Interviewer: The target is the mycobacterial tyrosine recombinase XerC: MTGDRYPDQQMPFAEPLPPQWQRFADLREDLLLNYSYNTARAYWNDLDEWFRWAVERDKDVLRLTEKDKKQYVALLRRRKYSESTIRRRTVTLRLLYRIKKNGRKNG

The starting nanobody is: EVQLQASGGGLVQAGGSLRLSCAASRSISSFLAMGWYRQAPGKQRELVASITRGGTTYYPDSVKGRFAISRDNAENTVYLQMNSLKPEDTAVYYCNTLGRGLEQFWGQGTQVTVSS

The predicted pose of the binder on its target:
Amino acid sequence: MTGDRYPDQQMPFAEPLPPQWQRFADLREDLLLNYSYNTARAYWNDLDEWFRWAVERDKDVLRLTEKDKKQYVALLRRRKYSESTIRRRTVTLRLLYRIKKNGRKNG
Amino acid sequence: EVQLQASGGGLVQAGGSLRLSCAASRSISSFLAMGWYRQAPGKQRELVASITRGGTTYYPDSVKGRFAISRDNAENTVYLQMNSLKPEDTAVYYCNTLGRGLEQFWGQGTQVTVSS
């Protein structure tokens, strides 16, 4: 993906998160700017779901362990989400972590 | 819709203490987080305390050690205990909530004035 901007629209507005989660918000924006509108919207929803789940359990969405990720996946299966949805959400978190790992240091 | 009512502000001498209260019109256990912000004249609004549903707190360095946020689910109320107040803490203080849909709701402010 060559960093295309959203077709016909600006990046979907995300309500500013409280400042203590600014790093997550910045990494999310960095990731989503690499994708078309429809893909970015789906990944945005995936990351919001991960974030909400993490905050509810007092976990850092940027430092989830493999055990944490398995717990979330188990929850999705109990709620009867499709395997394709579960796979997409797992991929989206992995992409976020790749941006985190490969991202620039402080500007 | 959520209504938030902040109270407890007033005039206090430097070194003194105040406790702010924020009563919510709905159960506060349904929010992901609640917080207190302040805004002084001519400055941007800034977060001074937050507490998550699970009890994790956050404070910026400017108030860490002096301010304490807490919540009472039975009373649907969040509190901000402010100790060792300085004139620099003078501001209008607002409470807010972060909903499960990541929407934010804001209360009306309460004035805190710290005189030297």
């Amino acid at each position: 993906m060559t960093g295309d901007r959203y077709p016909d629209q600006q990046m979907p507005f995300a309500e500013p998160l409280p400042p203590q989660w600014q790093r997550f918000a910045d990494l999310r924006e960095d990731l989503l700017l690499n994708y078309s509108y429809n893909t970015a919207r789906a990944y945005w929803n995936d990351l919001d779901e991960w974030f909400r789940w993490a905050v509810e359990r007092d976990k850092d969405v940027l430092r989830l362990t493999e055990k944490d990720k398995k717990q979330y996946v188990a929850l999705l299966r109990r709620r009867k989400y499709s395997e394709s949805t579960i796979r997409r959400r797992t991929v989206t978190l992995r992409l976020l972590y790749r941006i985190k790992k490969n991202g620039r240091k402080n500007g | 819709e959520v209504q938030l009512q902040a109270s407890g502000g007033g005039l206090v001498q430097a070194g003194g203490s105040l406790r702010l209260s924020c009563a919510a019109s709905r159960s506060i256990s349904s929010f992901l987080a609640m917080g207190w912000y302040r805004q002084a004249p001519g400055k941007q609004r800034e977060l001074v305390a937050s507490i998550t549903r699970g009890g994790t707190t956050y404070y910026p360095d400017s108030v860490k050690g002096r301010f304490a946020i807490s919540r009472d689910n039975a009373e649907n109320t969040v509190y901000l205990q402010m100790n060792s107040l300085k004139p620099e803490d003078t501001a209008v203080y607002y409470c807010n909530t972060l909903g499960r849909g990541l929407e934010q709701f804001w209360g009306q402010g309460t004035q805190v004035t710290v005189s030297s």

Where do they meet?

Designer: At a proline-rich target loop, Glu15 to Trp21, and a helical face running from Asp48 to Arg57, followed by Asp58. Numbering is sequential along each chain. The structures and binding outcomes here are all computed, and none is measured.

Interviewer: The first candidate has R53S and R100Y. The binder's Arg53, in CDR2, grazes the target's Glu56. Arg100, in CDR3, salt-bridges to Glu56 and hydrogen-bonds through its backbone to the target's Arg52. How do you rate the pair?

Designer: Beneficial, the prediction says, so both carry forward. The pose shifts, Ser53 still grazes Glu56, and Tyr100 lies against it while keeping the backbone bond. The salt bridge seems dispensable, though neither mutation can be credited alone.

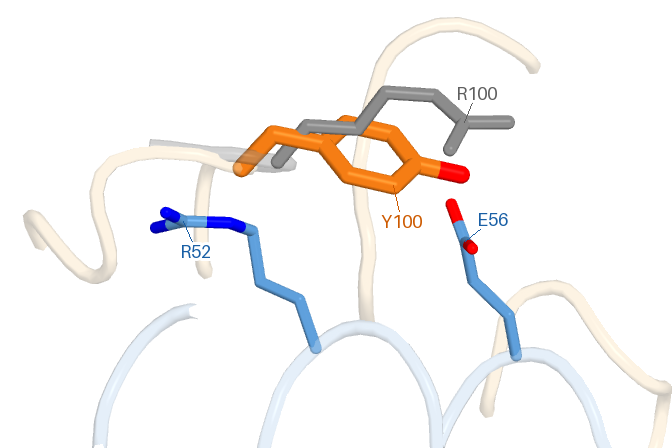
R100Y beside Arg52 and Glu56, with the old side chain gray, the new one orange and target residues blue. These views use one predicted model apiece and draw its polar contacts as dashes; the discussion ignores those that don't recur across predictions.

Interviewer: What's the outcome of G54L with Y58H, both in CDR2? Gly54 skims the target's Glu56 and Asp58, and Tyr58 rests on its Gln20.

Designer: A predicted improvement, and both stay. Leu54 packs on Glu56, while His58 only brushes the target's Asp58. The pose shifts again: the binder's Tyr37 and Leu47 take up Gln20, and its Thr52 hydrogen-bonds to the Glu56 backbone. That reseating may matter as much as either side chain.

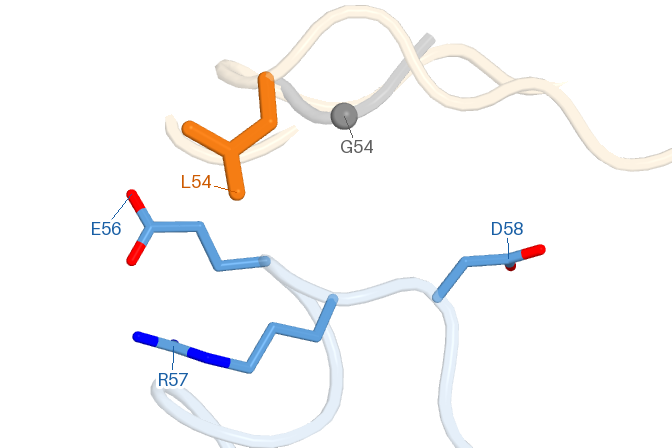
G54L near the target's Glu56, Arg57 and Asp58.

Interviewer: Does Y100K with Q104L gain or lose affinity against the running best? Tyr100 now hydrogen-bonds to both Arg52 and Glu56, and CDR3's Gln104 lies on the target's Leu17 and Pro18.

Designer: It loses a great deal in the model. Lys100 keeps only the backbone bond to Arg52. Leu104 adds the target's Pro16, and Pro18 trades the binder's Asn96 for Tyr37. The lost Glu56 bond is a suspect, but the mutations aren't separated.

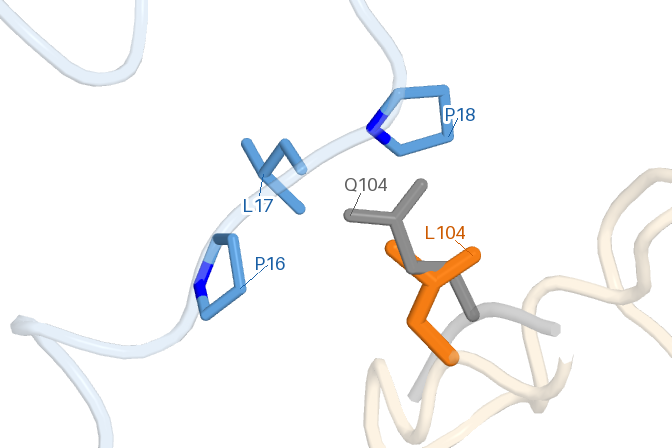
Q104L beside the target's Pro16, Leu17 and Pro18.

Interviewer: Would S53Y with Q104G mature affinity? In the running best, Ser53 hydrogen-bonds to Glu56, and Gln104 covers Leu17 and Pro18.

Designer: No, predicted affinity erodes sharply, and no reliable binding arrangement emerges. Tyrosine may crowd the serine's spot, and glycine has no side chain to offer the target loop.

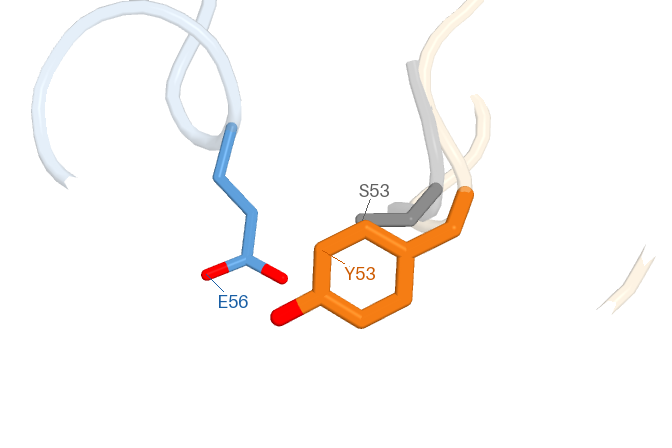
S53Y laid onto the earlier pose, near the target's Glu56.

Interviewer: Does H58Y with Y100K bind more tightly? His58 just reaches the target's Asp58, and Tyr100 holds Arg52 and Glu56.

Designer: No, modelled binding is much weaker, although Lys100 keeps the backbone bond and salt-bridges to Glu56. Tyr58 returns to Gln20, which swaps the binder's Tyr37 and Leu47 for Ser50, and the binder's Leu32 leaves Val55. Pairing charges evidently isn't enough in this combination.

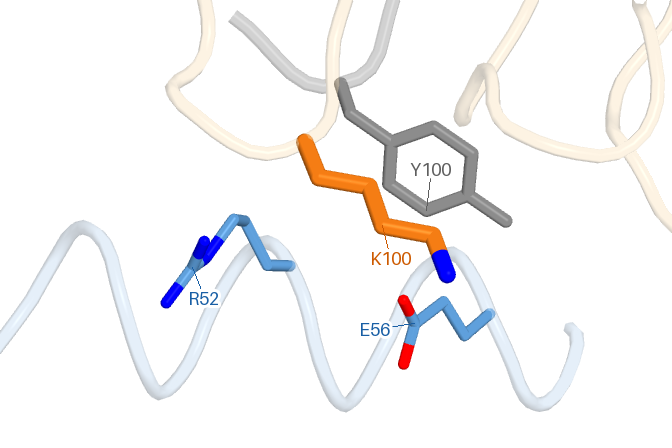
Y100K beside the target's Arg52 and Glu56.

Interviewer: Rate Y100I alone, replacing the tyrosine that bonds to Arg52 and Glu56.

Designer: Very harmful, by prediction. Ile100 retains the backbone bond but loses Glu56. With this mutation isolated, the tyrosine side chain looks important, plausibly for its reach and its hydroxyl.

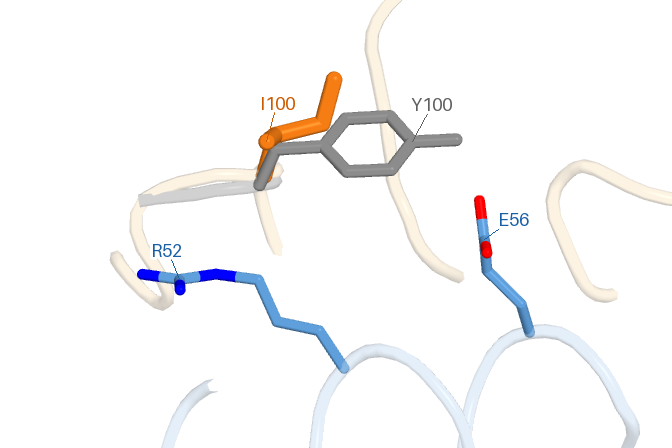
Y100I with the target's Arg52 and Glu56.

Interviewer: What comes of L98M? Leu98, in CDR3, nestles against the target's Pro18, Trp21 and Phe51.

Designer: A predicted reduction. Met98 touches the same residues, so contacts don't explain it. Perhaps branched leucine fits these rings better than a flexible chain does.

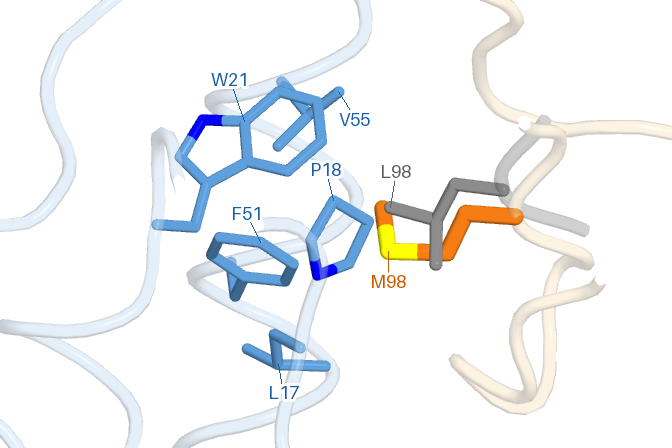
L98M among the target's Pro18, Trp21 and Phe51.

Interviewer: Does L98Q with G101F gain or lose? Leu98 sits on those rings, while the binder's Gly101 has no consistent partner.

Designer: It is predicted to lose heavily, with no dependable pose. Glutamine brings a polar amide to a greasy patch, and phenylalanine could disturb a CDR3 shape that relies on glycine.

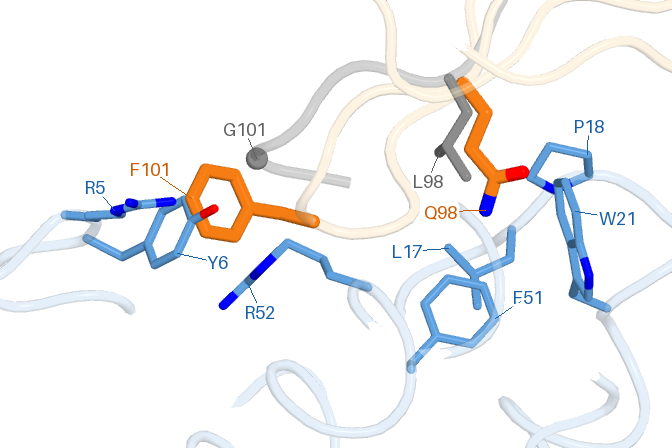
L98Q and G101F laid onto the earlier pose, near the target's Pro18, Trp21, Phe51 and Arg52.

Interviewer: Would L32H count as affinity-maturing? Leu32, in CDR1, lies against the target's Arg52, Val55 and Glu56.

Designer: No, computed affinity drops steeply, and the model can't place the binder with confidence. Leucine probably suits Val55 and the carbon stems of the charged residues better than a polar ring does.

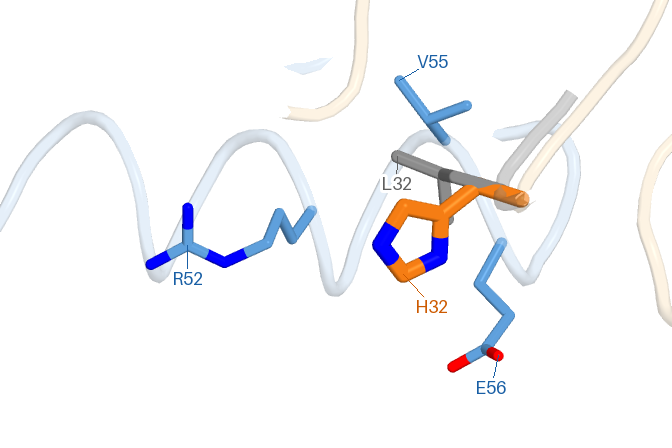
L32H laid onto the earlier pose, beside the target's Arg52, Val55 and Glu56.

Interviewer: Is binding tighter with Y100L and L102I? Tyr100 bonds to Arg52 and Glu56, and CDR3's Leu102 packs on the target's Asp48, Phe51 and Arg52.

Designer: No, it is expected to be far weaker, without a convincing pose. Leucine can't replace tyrosine's side-chain hydrogen bond, and isoleucine moves the branch point at 102. Either could be responsible.

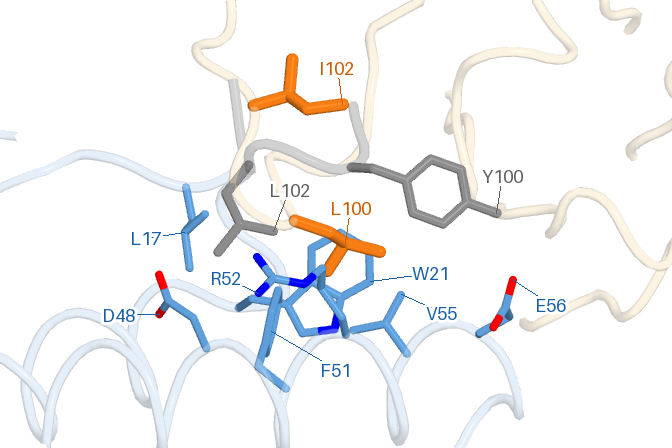
Y100L and L102I laid onto the earlier pose, near the target's Asp48, Phe51, Arg52 and Glu56.

Interviewer: How would you rate L102V alone, at that same contact with Asp48, Phe51 and Arg52?

Designer: Severely harmful in the prediction, again with no trustworthy pose. Valine is shorter and, like isoleucine, branches next to the backbone, so this position seems to need leucine's reach and shape.

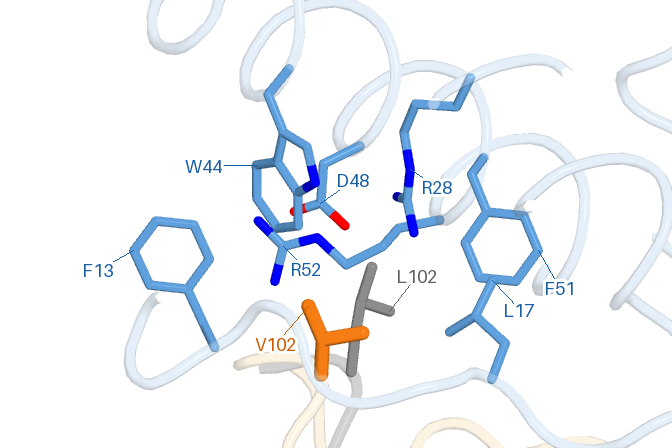
L102V near the target's Asp48, Phe51 and Arg52.

Interviewer: What's the outcome of Q104V? Gln104 rests on the target's Leu17 and Pro18.

Designer: A predicted improvement, which joins the running best. Val104 keeps both partners. Pro18 now meets the binder's Tyr37 and Trp106 in place of Asn96 and Leu98, and His58 hydrogen-bonds to the target's Asp58. A compact nonpolar side chain may let the loop settle against the framework's aromatic rings.

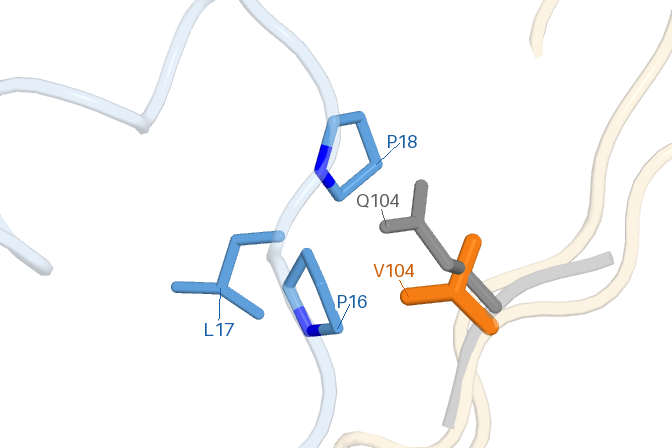
Q104V beside the target's Pro16, Leu17 and Pro18.

Interviewer: Does T52N gain or lose affinity? The binder's Thr52 packs on Glu56 and hydrogen-bonds to its backbone.

Designer: It loses affinity in the model. Asn52 bonds to the backbones of both Val55 and Glu56, but Ser53 and Tyr100 lose their bonds to Glu56, and Val104 leaves Leu17. The extra bond apparently comes at the neighbours' expense.

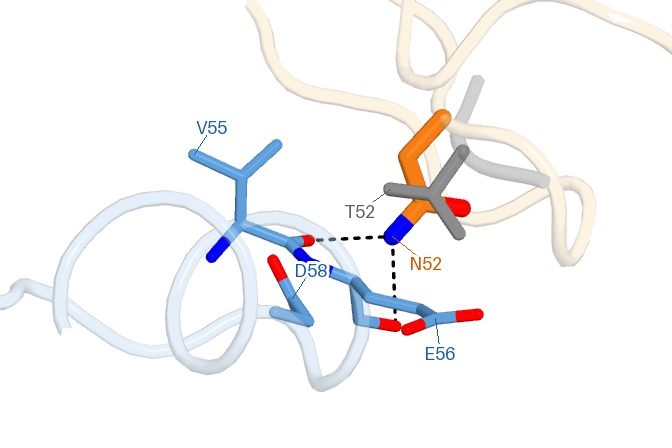
T52N near the target's Val55, Glu56 and Asp58.

Interviewer: Would T56M mature affinity? The binder's Thr56, in CDR2, leans on the target's Asp58.

Designer: Yes, predicted affinity rises, and the mutation is kept. Met56 stays on Asp58 and also reaches the target's Arg57, probably because its longer chain can lie along arginine's carbon stem.

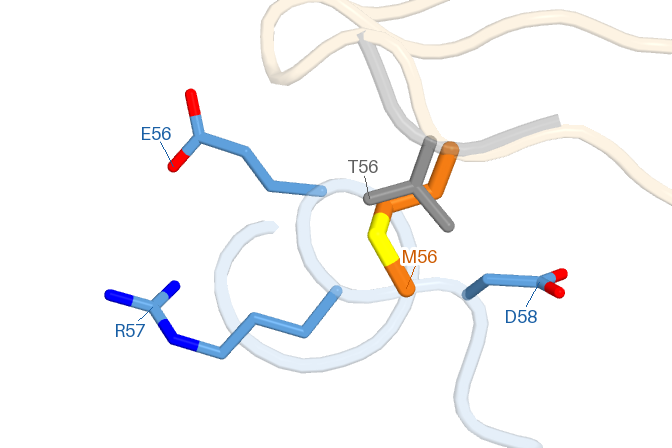
T56M beside the target's Glu56, Arg57 and Asp58.

Interviewer: Does Y100M bind more tightly than the running best? Tyr100 still bonds to Arg52 and Glu56.

Designer: No, modelled binding is weaker. Met100 preserves the backbone bond and drops Glu56, as isoleucine does. Length without tyrosine's ring and hydroxyl seems insufficient.

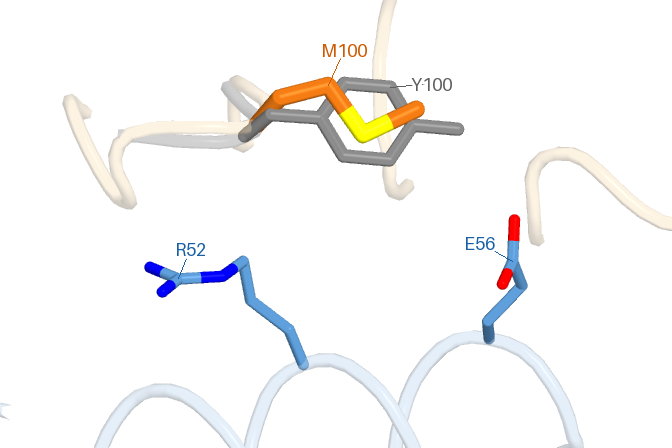
Y100M beside the target's Arg52 and Glu56.

Interviewer: Rate L98I with V104H. Leu98 now touches the target's Trp21 and Phe51, and Val104 its Leu17 and Pro18.

Designer: Strongly harmful, as computed, and the binder finds no clear placement. Isoleucine reshapes one nonpolar contact and histidine adds bulk and polarity to the other, so blame can't be assigned.

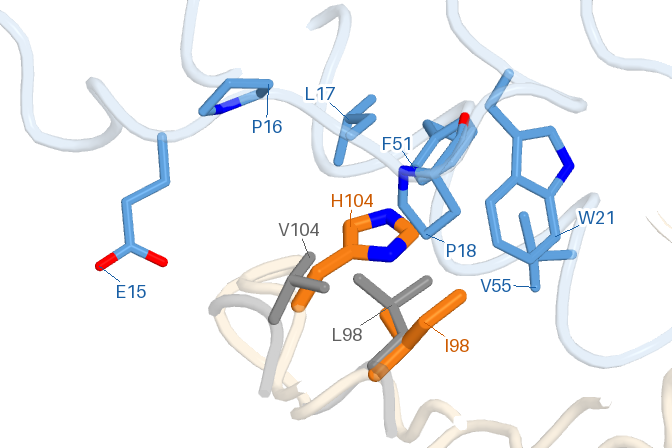
V104H and L98I laid onto the earlier pose, near the target's Leu17, Pro18, Trp21 and Phe51.

Interviewer: What does T57P do to binding? The binder's Thr57, in CDR2, only grazes the target's Asp58.

Designer: No meaningful shift is predicted, so threonine stays. Pro57 makes the same glancing contact, suggesting the position contributes little.

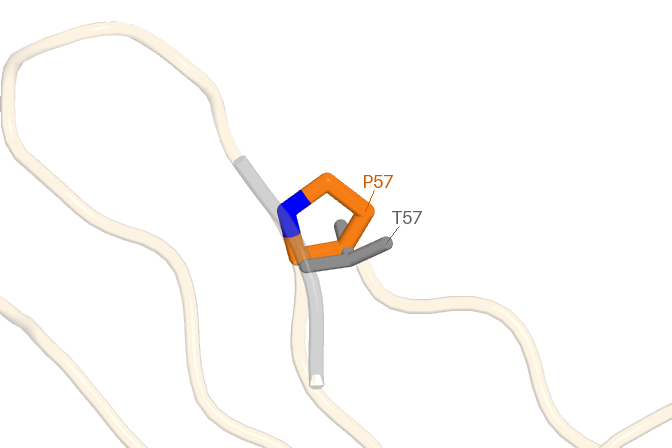
T57P, with no target residue close enough to draw.

Interviewer: Does L32Y with S53D gain or lose? Leu32 covers Arg52, Val55 and Glu56, and Ser53 hydrogen-bonds to Glu56.

Designer: It loses badly in the prediction, with no credible pose. Tyrosine may be too large for leucine's place, and aspartate would put a negative charge beside the target's glutamate.

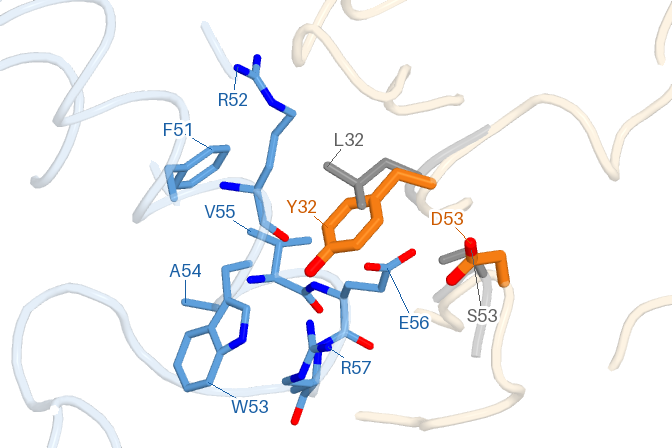
L32Y and S53D laid onto the earlier pose, near the target's Arg52, Val55 and Glu56.

Interviewer: Would T57R be affinity-maturing, given Thr57's faint contact with the target's Asp58?

Designer: No, predicted affinity stays about flat, and the running best stands. The binder's new arginine only brushes Asp58 and forms no salt bridge, so it probably faces solvent.

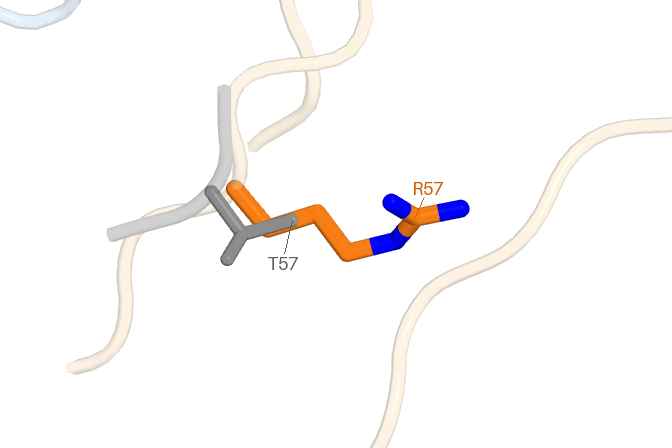
T57R, with no target residue near enough to be shown.

Interviewer: Which design comes out best overall?

Designer: The one carrying R53S, G54L, T56M, Y58H, R100Y and Q104V. It is predicted to bind far better than the start, with a confidently modelled interface.

Its sequence is: EVQLQASGGGLVQAGGSLRLSCAASRSISSFLAMGWYRQAPGKQRELVASITSLGMTHYPDSVKGRFAISRDNAENTVYLQMNSLKPEDTAVYYCNTLGYGLEVFWGQGTQVTVSS

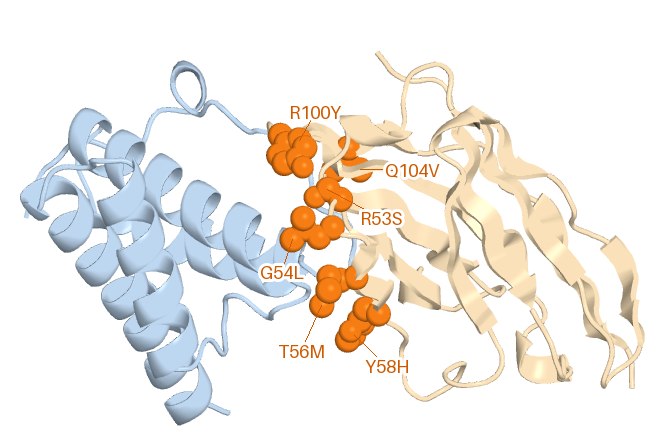
The final complex, with the target pale blue, the binder pale orange and side chains that differ from the start as orange spheres.

Interviewer: What does this target want from a binder?

Designer: The predictions favor closely fitted leucines on its helical face: Leu32 on the target's Arg52, Val55 and Glu56, Leu98 on Trp21 and Phe51, and Leu102 on Asp48 and Phe51. Every candidate replacing one fares worse, even with similar chemistry.

Around the target's Glu56, they favor neutral hydrogen-bonding partners, the binder's Thr52, Ser53 and Tyr100, with Leu54 packed alongside. The binder's long, nonpolar Met56 covers the target's Arg57 and Asp58, and its His58 also meets Asp58. The proline-rich loop suits compact Val104, backed by the framework's Tyr37, Leu47 and Trp106. Binder position 57 looks tolerant.

They argue against shortening Leu102, making Leu32 polar, swapping Thr52 for asparagine or giving up Tyr100. Bulk or negative charge at binder position 53 is also suspect, though it appears only in paired mutations.